# Reading a nanobody interface, trial by trial

The target is prevent-host-death protein from Curtobacterium, possibly just one domain of it.

Target sequence: MTRRDGKPLVLTTKERSDDDEAVLDIAAQLIAAVTVNEHLPLHDRLAIPYPWLKMLSRADQQQFAREIVDVARGSFSLRQPRRLLLEMQAWRNSAEAIAAGWETTEPELLDEPVVVEKP

Starting nanobody, numbered sequentially along the chain: QVQLVESGGGLVQAGGSLRLSCAASGRTFRGYAMGWFRQAPGKEREIVGAIGRKGDSTYYADSVRGRVTISRDYAQNTVYLQMNSLKPEDTAVYYCAALPATIPVSELTEDEALYWGQGTQVTVSS

A model of the two together, with the target as the first chain:
């Protein structure tokens, strides 16, 4: 929507606006973690704003720290900042599943994989 | 991040069955919905179906409904596509994709895909 006085307006959804705010919050927390408390490993610094990281193994916490910084750089470089939000959600979802003891295994009891050749 | 590798494609006769596998490497597999897509030569890529991150919701395109089943195995980080009653029209390269878990499976499209596999060829002969 554009007004006559030359200042354009943007119409957006509440969901889009909330996502933009969430991305900015994540970016701020990542900057803080990278630049503050440098005597701690990065994954320990990230666990301060994201305490659910402690539900993951130590190896997974270290992997998160490497990946999330790279995702942030890449997503902002490509002007796709919502990619950072989605990756953070994927990590949080994984931690929640582990913390809840949730595990779904679909057994192969219904069908076997079969390559069927017809005469 | 996840990396996705499809397998199980091949040549099969019409009326036959085939199970595709999508092996995921990476620690966030449980955090994604997963989808299967296919692209026939000269056609646009289309969704085959999707499964939610918890495995309790599924979506199937009308062209395959009743003939395919998507399942996932969290212990092995794998998603399966079981295809039955195969038709020559099912001939395509089949792709696995990791998708956002916050969108209902019936609303997922390839535009939401975060990670793609390399694809596996399925050829159905008459």
């Amino acid at each position: 929507m554009t007004r006559r006085d030359g200042k354009p307006l943007v119409l957006t959804t509440k969901e889009r606006s909330d996502d933009d705010e969430a991305v900015l919050d994540i970016a701020a927390q990542l900057i803080a973690a990278v630049t503050v408390n440098e005597h701690l490993p990065l994954h320990d610094r990230l666990a301060i704003p994201y305490p659910w990281l402690k539900m993951l193994s130590r190896a997974d916490q270290q992997q998160f720290a490497r990946e999330i910084v790279d995702v942030a750089r890449g997503s902002f470089s490509l002007r796709q900042p919502r990619r950072l939000l989605l990756e953070m959600q994927a990590w949080r979802n994984s931690a929640e599943a582990i913390a809840a003891g949730w595990e779904t295994t679909e057994p192969e009891l219904l069908d076997e994989p079969v390559v069927v050749e017809k005469p | 991040q996840v990396q996705l590798v499809e397998s199980g494609g091949g040549l099969v006769q019409a009326g036959g069955s085939l199970r595709l596998s999508c092996a995921a490497s990476g620690r966030t597999f449980r955090g994604y919905a997963m989808g299967w897509f296919r692209q026939a030569p000269g056609k646009e890529r289309e969704i085959v179906g999707a499964i939610g991150r918890k495995g309790d919701s599924t979506y199937y395109a009308d062209s395959v409904r009743g003939r395919v089943t998507i399942s996932r195995d969290y212990a092995q980080n794998t998603v399966y596509l079981q295809m039955n009653s195969l038709k020559p029209e099912d001939t395509a390269v089949y792709y696995c994709a990791a998708l956002p878990a916050t969108i209902p499976v019936s609303e997922l499209t390839e535009d939401e895909a975060l990670y793609w596999g390399q694809g596996t060829q399925v050829t159905v002969s008459s």

All structures and binding effects here are inferred by computation rather than observed in experiments.

## Trial 1

Problem: The nanobody takes Thr28Ile and Arg30Lys in CDR1, Ser57Thr in CDR2 and Thr102Ser in CDR3. Thr28 rests on the target's Ala90 and Trp91, Arg30 and Thr102 only graze the target, and Ser57 has no steady contact. What do these mutations do to predicted affinity?

Solution: They raise it, giving a new running best. The pose shifts: Ile28 meets target Trp91 and Ser94, Lys30 meets Ala97, Trp102 and Glu103, and Thr57 meets Val116. The nanobody's Asp56 and Thr58 now form backbone hydrogen bonds with target Val114. This strand-like pairing may explain the gain, though no single mutation can claim it.

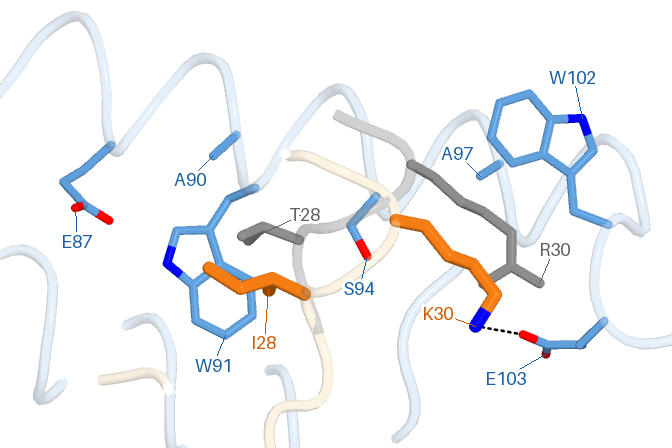
Arg30Lys and Thr28Ile near target Trp91, Ser94 and Glu103, with old side chains gray, new ones orange and target residues blue. These views use one predicted model apiece and draw its polar contacts as dashes; the description keeps to bonds found in a majority of the models.

## Trial 2

Problem: Gly31 and Gly55 brush the target, Tyr32 hydrogen-bonds to target Glu87 and leans on Ala90, and Val105 sits against target Val116. Are Gly31Ser, Tyr32Val, Gly55Asn and Val105Thr predicted to undermine what the running best does well?

Solution: Yes, severely, and no reliable pose emerges. Valine cannot replace tyrosine's hydrogen bond, and threonine puts a hydroxyl into a nonpolar contact. Either could matter, as could losing the glycines.

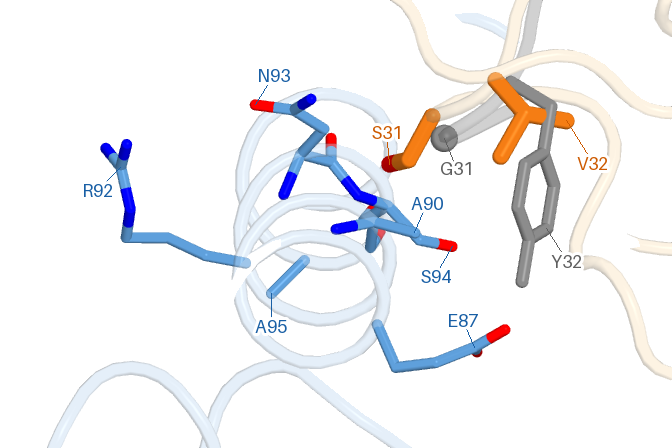
Gly31Ser and Tyr32Val laid onto the earlier pose, near target Glu87, Ala90 and Asn93.

## Trial 3

Problem: Arg53 in CDR2 lies against target Asn93 and hydrogen-bonds to its backbone, while Glu110 and Glu112 in CDR3 have no lasting contact. Does the Arg53Trp, Glu110Pro, Glu112Asp variant gain or lose predicted affinity?

Solution: It gains a great deal and becomes the running best. Trp53 spreads across target Asn93, Glu96 and Trp102, and the nanobody's Gly31 gains a backbone hydrogen bond to Asn93. The broad indole ring is a plausible cause, though the other two mutations could act indirectly from outside the interface.

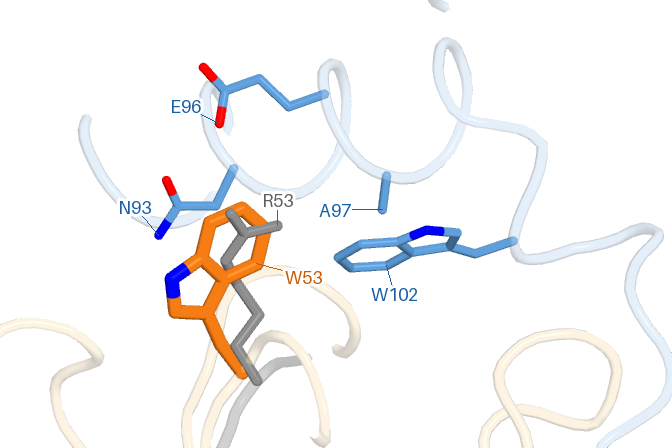
Arg53Trp beside target Asn93, Glu96 and Trp102.

## Trial 4

Problem: In CDR3, Ser102 skims target Arg82 and Gln89. Leu114 nestles against target Arg83 and Leu86, with a backbone hydrogen bond to Arg83. What are Ser102Arg and Leu114Ala likely to do to binding?

Solution: Likely diminish it greatly. Arg102 forms salt bridges with target Glu15 and Asp19, but Ala114 hardly reaches Arg83, and the nanobody's Arg65 loses its salt bridge to target Glu117. Exposed charge pairs may be poor payment for leucine's packing.

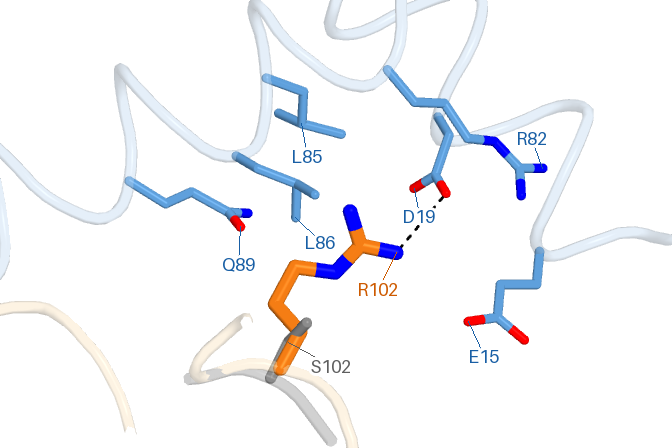
Ser102Arg with target Glu15, Asp19 and Gln89.

## Trial 5

Problem: Thr57 touches target Val116, and Ser106 touches target Lys118. Thr58 rests on target Pro113 and pairs its backbone with Val114 and Val116. What do Thr57Val, Thr58Met and Ser106Arg do to predicted affinity?

Solution: They lower it. The pose shifts, none of the new residues holds a contact, and the backbone pairing disappears. The threonines may support that strand-like arrangement, and arginine may be unwelcome beside the target's lysine.

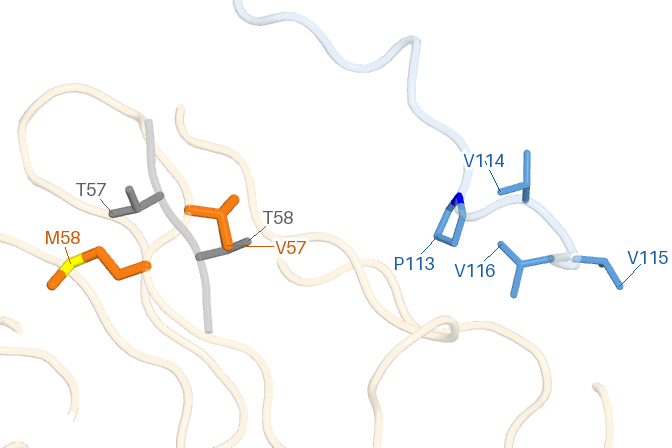
Thr58Met and Thr57Val with target Pro113 through Val116.

## Trial 6

Problem: Lys30 forms a salt bridge with target Glu103, Gly31 hydrogen-bonds to target Asn93, Tyr32 to target Glu87, and Thr57 touches target Val116. Do Lys30Tyr, Gly31Thr, Tyr32His and Thr57Trp undermine the running best's predicted binding?

Solution: Yes, badly, leaving no dependable pose. Removing a charge pair, shortening a hydrogen-bond donor and adding bulk in two places are all possible causes.

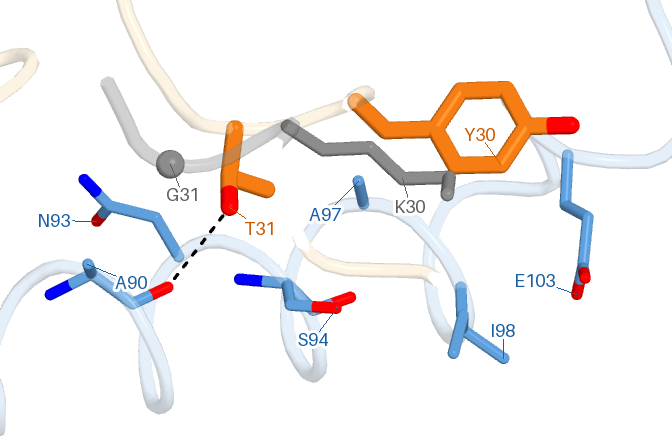
Lys30Tyr and Gly31Thr near target Asn93, Ser94 and Glu103.

## Trial 7

Problem: In CDR2, Trp53 covers target Asn93, Glu96 and Trp102, Asp56 pairs with target Val114, Thr57 meets target Val116, and Tyr59 meets target Lys118. Does combining Trp53His, Asp56Tyr, Thr57Leu and Tyr59Leu gain or lose predicted affinity?

Solution: It loses heavily, and the complex cannot be modelled with confidence. Histidine offers less surface than tryptophan, while the other mutations may disturb the strand pairing.

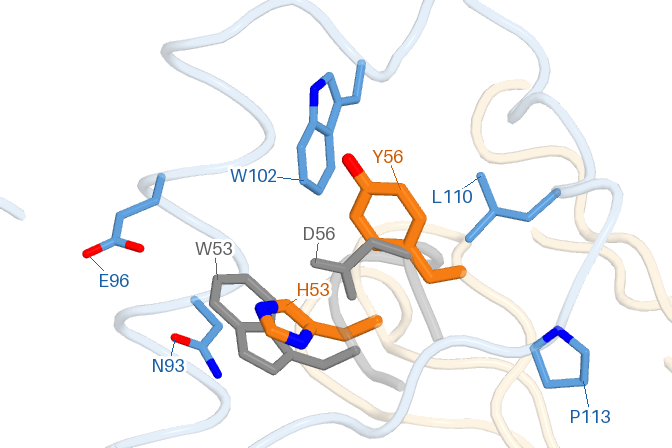
Trp53His and Asp56Tyr near target Asn93, Trp102 and Pro113.

## Trial 8

Problem: Tyr32 contacts target Glu87 and Ala90, and Asp56 bonds to target Val114 through its backbone. What are Tyr32Lys and Asp56Trp likely to do to binding?

Solution: Likely diminish it sharply, with no convincing pose. Lysine could in principle pair with the glutamate, but it lacks tyrosine's flat face. Tryptophan may also distort the loop that positions residue 56.

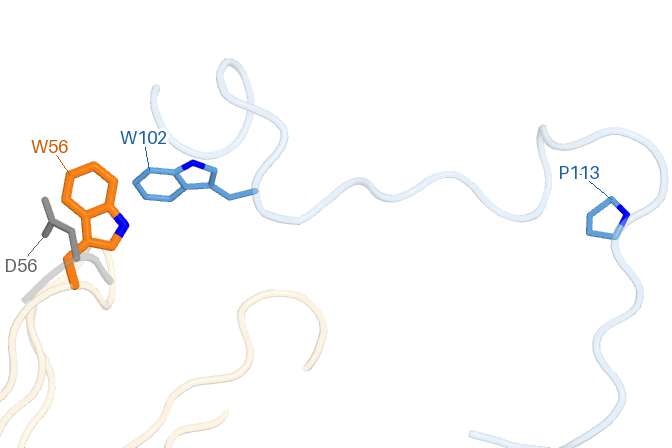
Asp56Trp near target Trp102 and Pro113.

## Trial 9

Problem: Arg27 in CDR1 makes a salt bridge with target Asp60, lies on Trp91 and has a backbone hydrogen bond to Ser94. Gly55 just brushes target Pro113. What do Arg27Gly and Gly55Met do to predicted affinity?

Solution: They lower it steeply, and the pose becomes uncertain. Glycine at 27 offers Asp60 no side chain, while methionine at 55 may strain a turn that relies on glycine's flexibility.

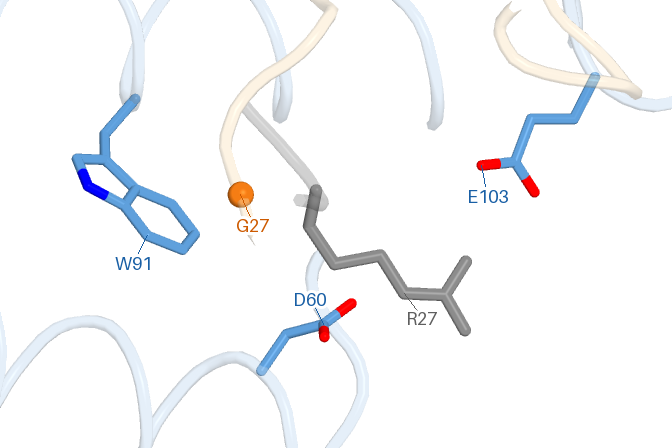
Arg27Gly laid onto the earlier pose, near target Asp60 and Trp91.

## Trial 10

Problem: Gly31 hydrogen-bonds through its backbone to target Asn93, and Tyr115 in CDR3 hydrogen-bonds to target Arg83 and Glu87. Are Gly31Ala and Tyr115Arg expected to undermine the running best?

Solution: Yes, drastically, and no credible pose remains. Even a methyl group might crowd the target helix at position 31, and the new arginine could repel target Arg83.

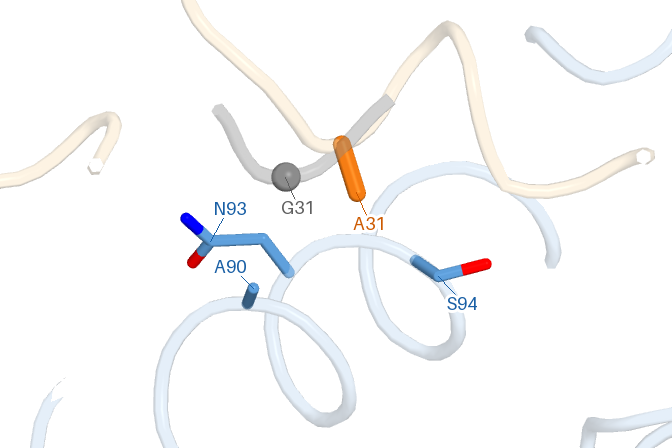
Gly31Ala beside target Ala90, Asn93 and Ser94.

## Trial 11

Problem: Gly31 holds its backbone bond to target Asn93, and Ser106 touches target Lys118. Does the Gly31Ser, Ser106Ala variant gain or lose predicted affinity?

Solution: It loses a great deal, without a trustworthy pose. Both changes are small, but Gly31 has now been replaced in several poor variants. That suggests little room for a side chain there, although Ser106Ala may contribute.

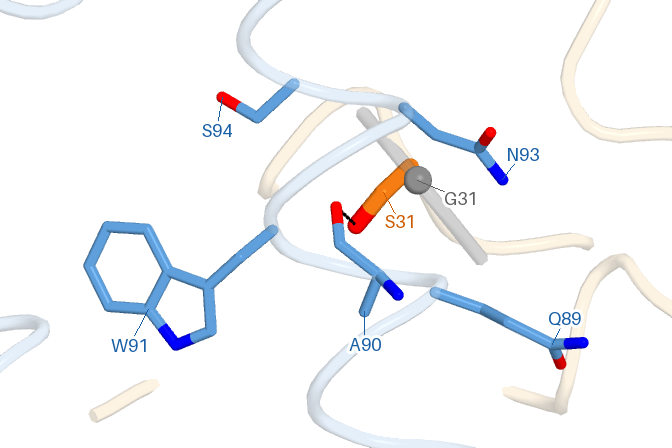
Gly31Ser beside target Gln89 through Ser94.

## Trial 12

Problem: Arg27 engages target Asp60, Trp91 and Ser94, while the backbones of Gly31 and Asp56 bond to target Asn93 and Val114, respectively. What are Arg27His, Gly31Val and Asp56Phe likely to do to binding?

Solution: Likely diminish it. The nanobody docks differently, with His27 out of steady contact and Val31 grazing target Leu86. Phe56 settles on target Leu56, Asp60, Trp91 and Ser94, but that new patch apparently cannot make up for the original arrangement.

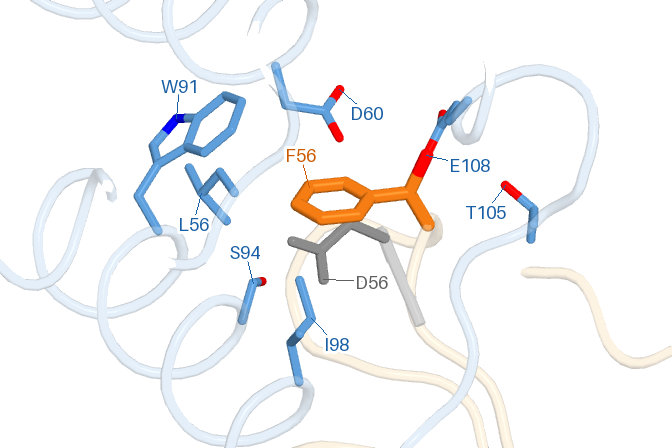
Asp56Phe near target Leu56, Asp60 and Trp91, with the old binder laid onto the new pose.

## Trial 13

Problem: Ser102 lightly touches target Arg82 and Gln89, and Tyr115 hydrogen-bonds to both Arg83 and Glu87 on the target. What do Ser102Asn and Tyr115Arg do to predicted affinity?

Solution: They lower it. Asn102 only skims target Leu86. Arg115 forms a salt bridge with Glu87 but sits close to positive Arg83, so neutral tyrosine probably suits this mixed pair better. A pose survives here, which points toward Gly31Ala in the larger loss of trial 10.

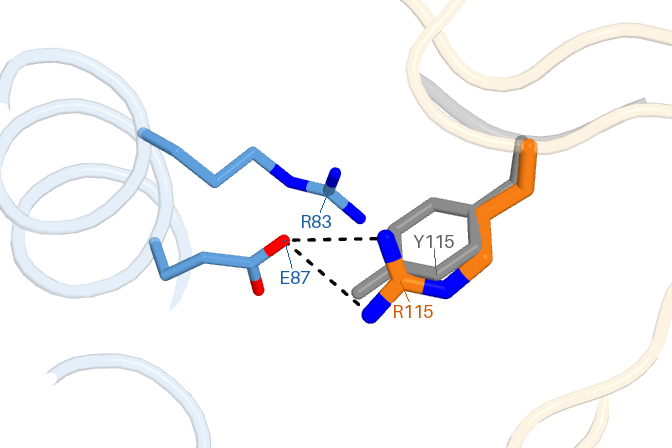
Tyr115Arg with target Arg83 and Glu87.

## Trial 14

Problem: Gly31 and Asp56 make backbone hydrogen bonds to target Asn93 and Val114, respectively. Do Gly31Leu and Asp56Tyr undermine the running best's predicted binding?

Solution: Yes, severely, and the nanobody finds no definite placement. Backbone bonds need a close, well-aligned approach, which a bulky side chain at either position could spoil.

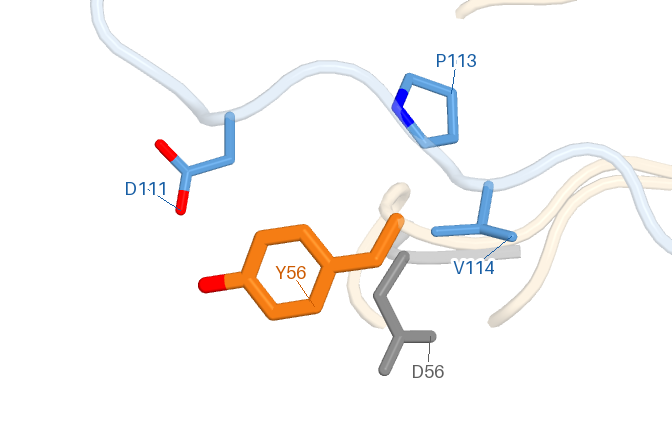
Asp56Tyr laid onto the earlier pose, near target Asp111, Pro113 and Val114.

## Trial 15

Problem: Arg27 has its salt bridge to target Asp60, along with contacts to Trp91 and Ser94. Met34, also in CDR1, makes no steady target contact. Does the Arg27Ser, Met34Ser variant gain or lose predicted affinity?

Solution: It gains, and takes over as the running best. Ser27 hydrogen-bonds to target Asp60 and keeps the backbone bond to Ser94, so the salt bridge seems dispensable. The nanobody's Tyr74 picks up target Glu103, while its Arg65, Ser106 and Leu114 each lose an interaction. The contacts do not clearly explain the gain, and Ser34 may act indirectly.

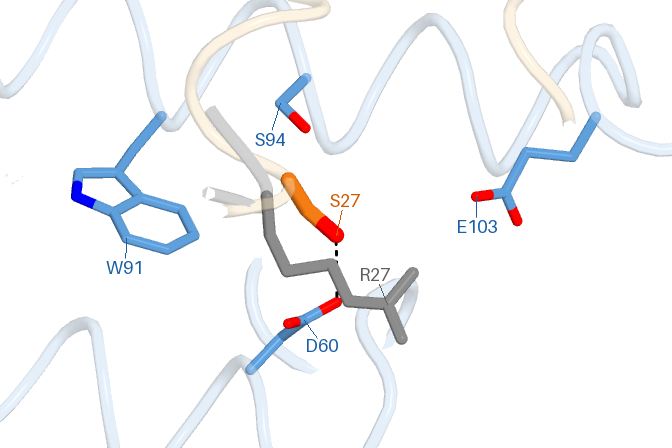
Arg27Ser near target Asp60, Trp91 and Ser94.

## Trial 16

Problem: Ser27 bonds to target Asp60 and Ser94, Tyr32 bonds to target Glu87, and Tyr59 lies against target Lys118. What are Ser27Tyr, Tyr32Leu and Tyr59Asp likely to do to binding?

Solution: Likely diminish it greatly. In a shifted pose, Tyr27 packs extensively among target Leu56, Asp60, Trp91, Ser94 and Ile98. However, Leu32 keeps only target Ala90, and Asp59 finds no steady partner despite a charge complementary to lysine. The two lost tyrosines may outweigh the new one.

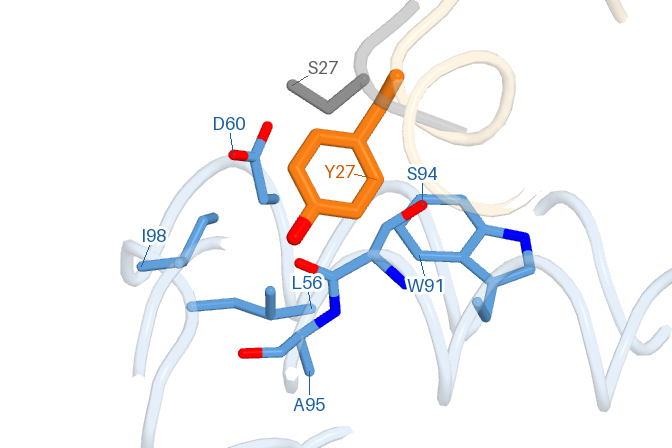
Ser27Tyr with target Leu56, Asp60, Trp91 and Ile98.

## Trial 17

Problem: Gly55 brushes target Pro113, Thr57 meets target Val116, and Pro100 in CDR3 rests on target Leu86. What do Gly55Leu, Thr57Pro and Pro100Ala do to predicted affinity?

Solution: They lower it sharply. The nanobody adopts another pose, with Leu55 on target Leu56, Asp60 and Trp91, Pro57 on target Ser94, Ile98 and Trp102, and Ala100 out of steady contact. Proline's rigid backbone and the loss of glycine may leave CDR2 unsuited to its former pairing.

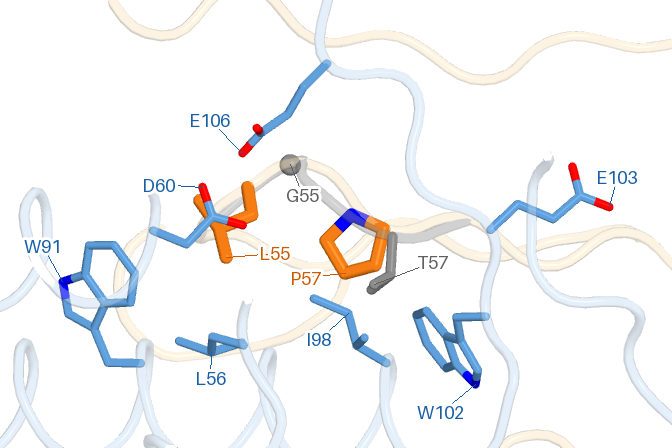
Gly55Leu and Thr57Pro near target Trp91, Ile98 and Trp102, with the old binder laid onto the new pose.

## Trial 18

Problem: Gly31 bonds to target Asn93, while Thr58 touches target Pro113 and pairs with the backbone of Val114 and Val116. Are Gly31Asn and Thr58Ile predicted to undermine the running best?

Solution: Yes, badly, and no reliable pose is found. Isoleucine keeps threonine's branched shape but drops its hydroxyl. That may matter, though replacing Gly31 is again a strong suspect.

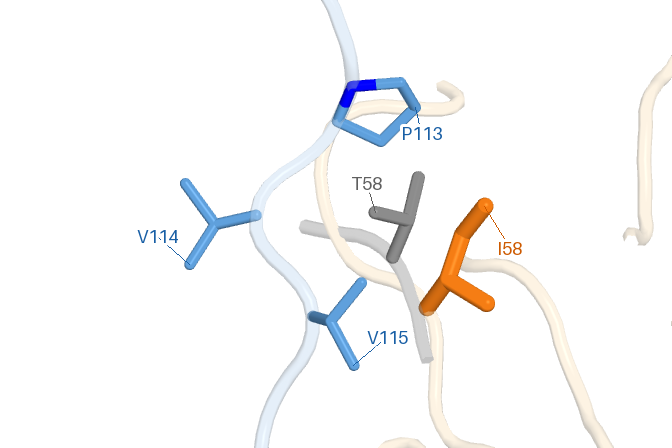
Thr58Ile beside target Pro113, Val114 and Val115.

## What the predictions favor

The best design overall comes from trial 15. It carries the mutations of trials 1, 3 and 15, has a confidently modelled interface, and is predicted to bind far better than the start.

Final sequence: QVQLVESGGGLVQAGGSLRLSCAASGSIFKGYASGWFRQAPGKEREIVGAIGWKGDTTYYADSVRGRVTISRDYAQNTVYLQMNSLKPEDTAVYYCAALPASIPVSELTPDDALYWGQGTQVTVSS

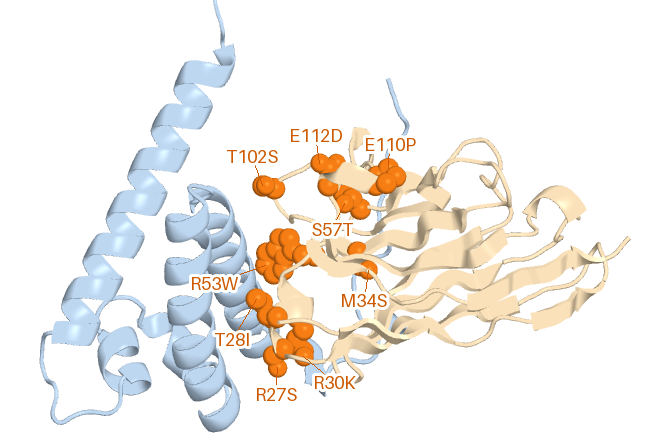
The final complex, with the target pale blue, the binder pale orange and side chains that differ from the start as orange spheres.

The predictions favor a binder that holds both the target's helical face and its tail, from Pro113 to Lys118. Because mutations always come in groups, each preference is an inference.

On the helical face, CDR1 does well with a small hydrogen-bond donor at 27 for target Asp60, nonpolar Ile28 for Ala90 and Trp91, and positive Lys30 for Glu103. Position 31 appears to need glycine, since every variant replacing it fares worse. The nanobody's Tyr32 and Tyr115 offer neutral hydroxyls to target Glu87, its Pro100 covers target Leu86, and its large aromatic Trp53 lies across target Asn93, Glu96 and Trp102.

Along the tail, the predictions favor backbone pairing with target Val114 and Val116. The nanobody's Gly55, Asp56, Thr57 and Thr58 keep that stretch compact, with its Tyr59 against target Lys118 and its Val105 against target Val116.

They disfavor bulky side chains at nanobody positions 55 and 56, replacing the interface tyrosines, and placing positive charge beside target Arg83. They also disfavor giving up established packing or backbone bonds for a new salt bridge or hydrophobic patch.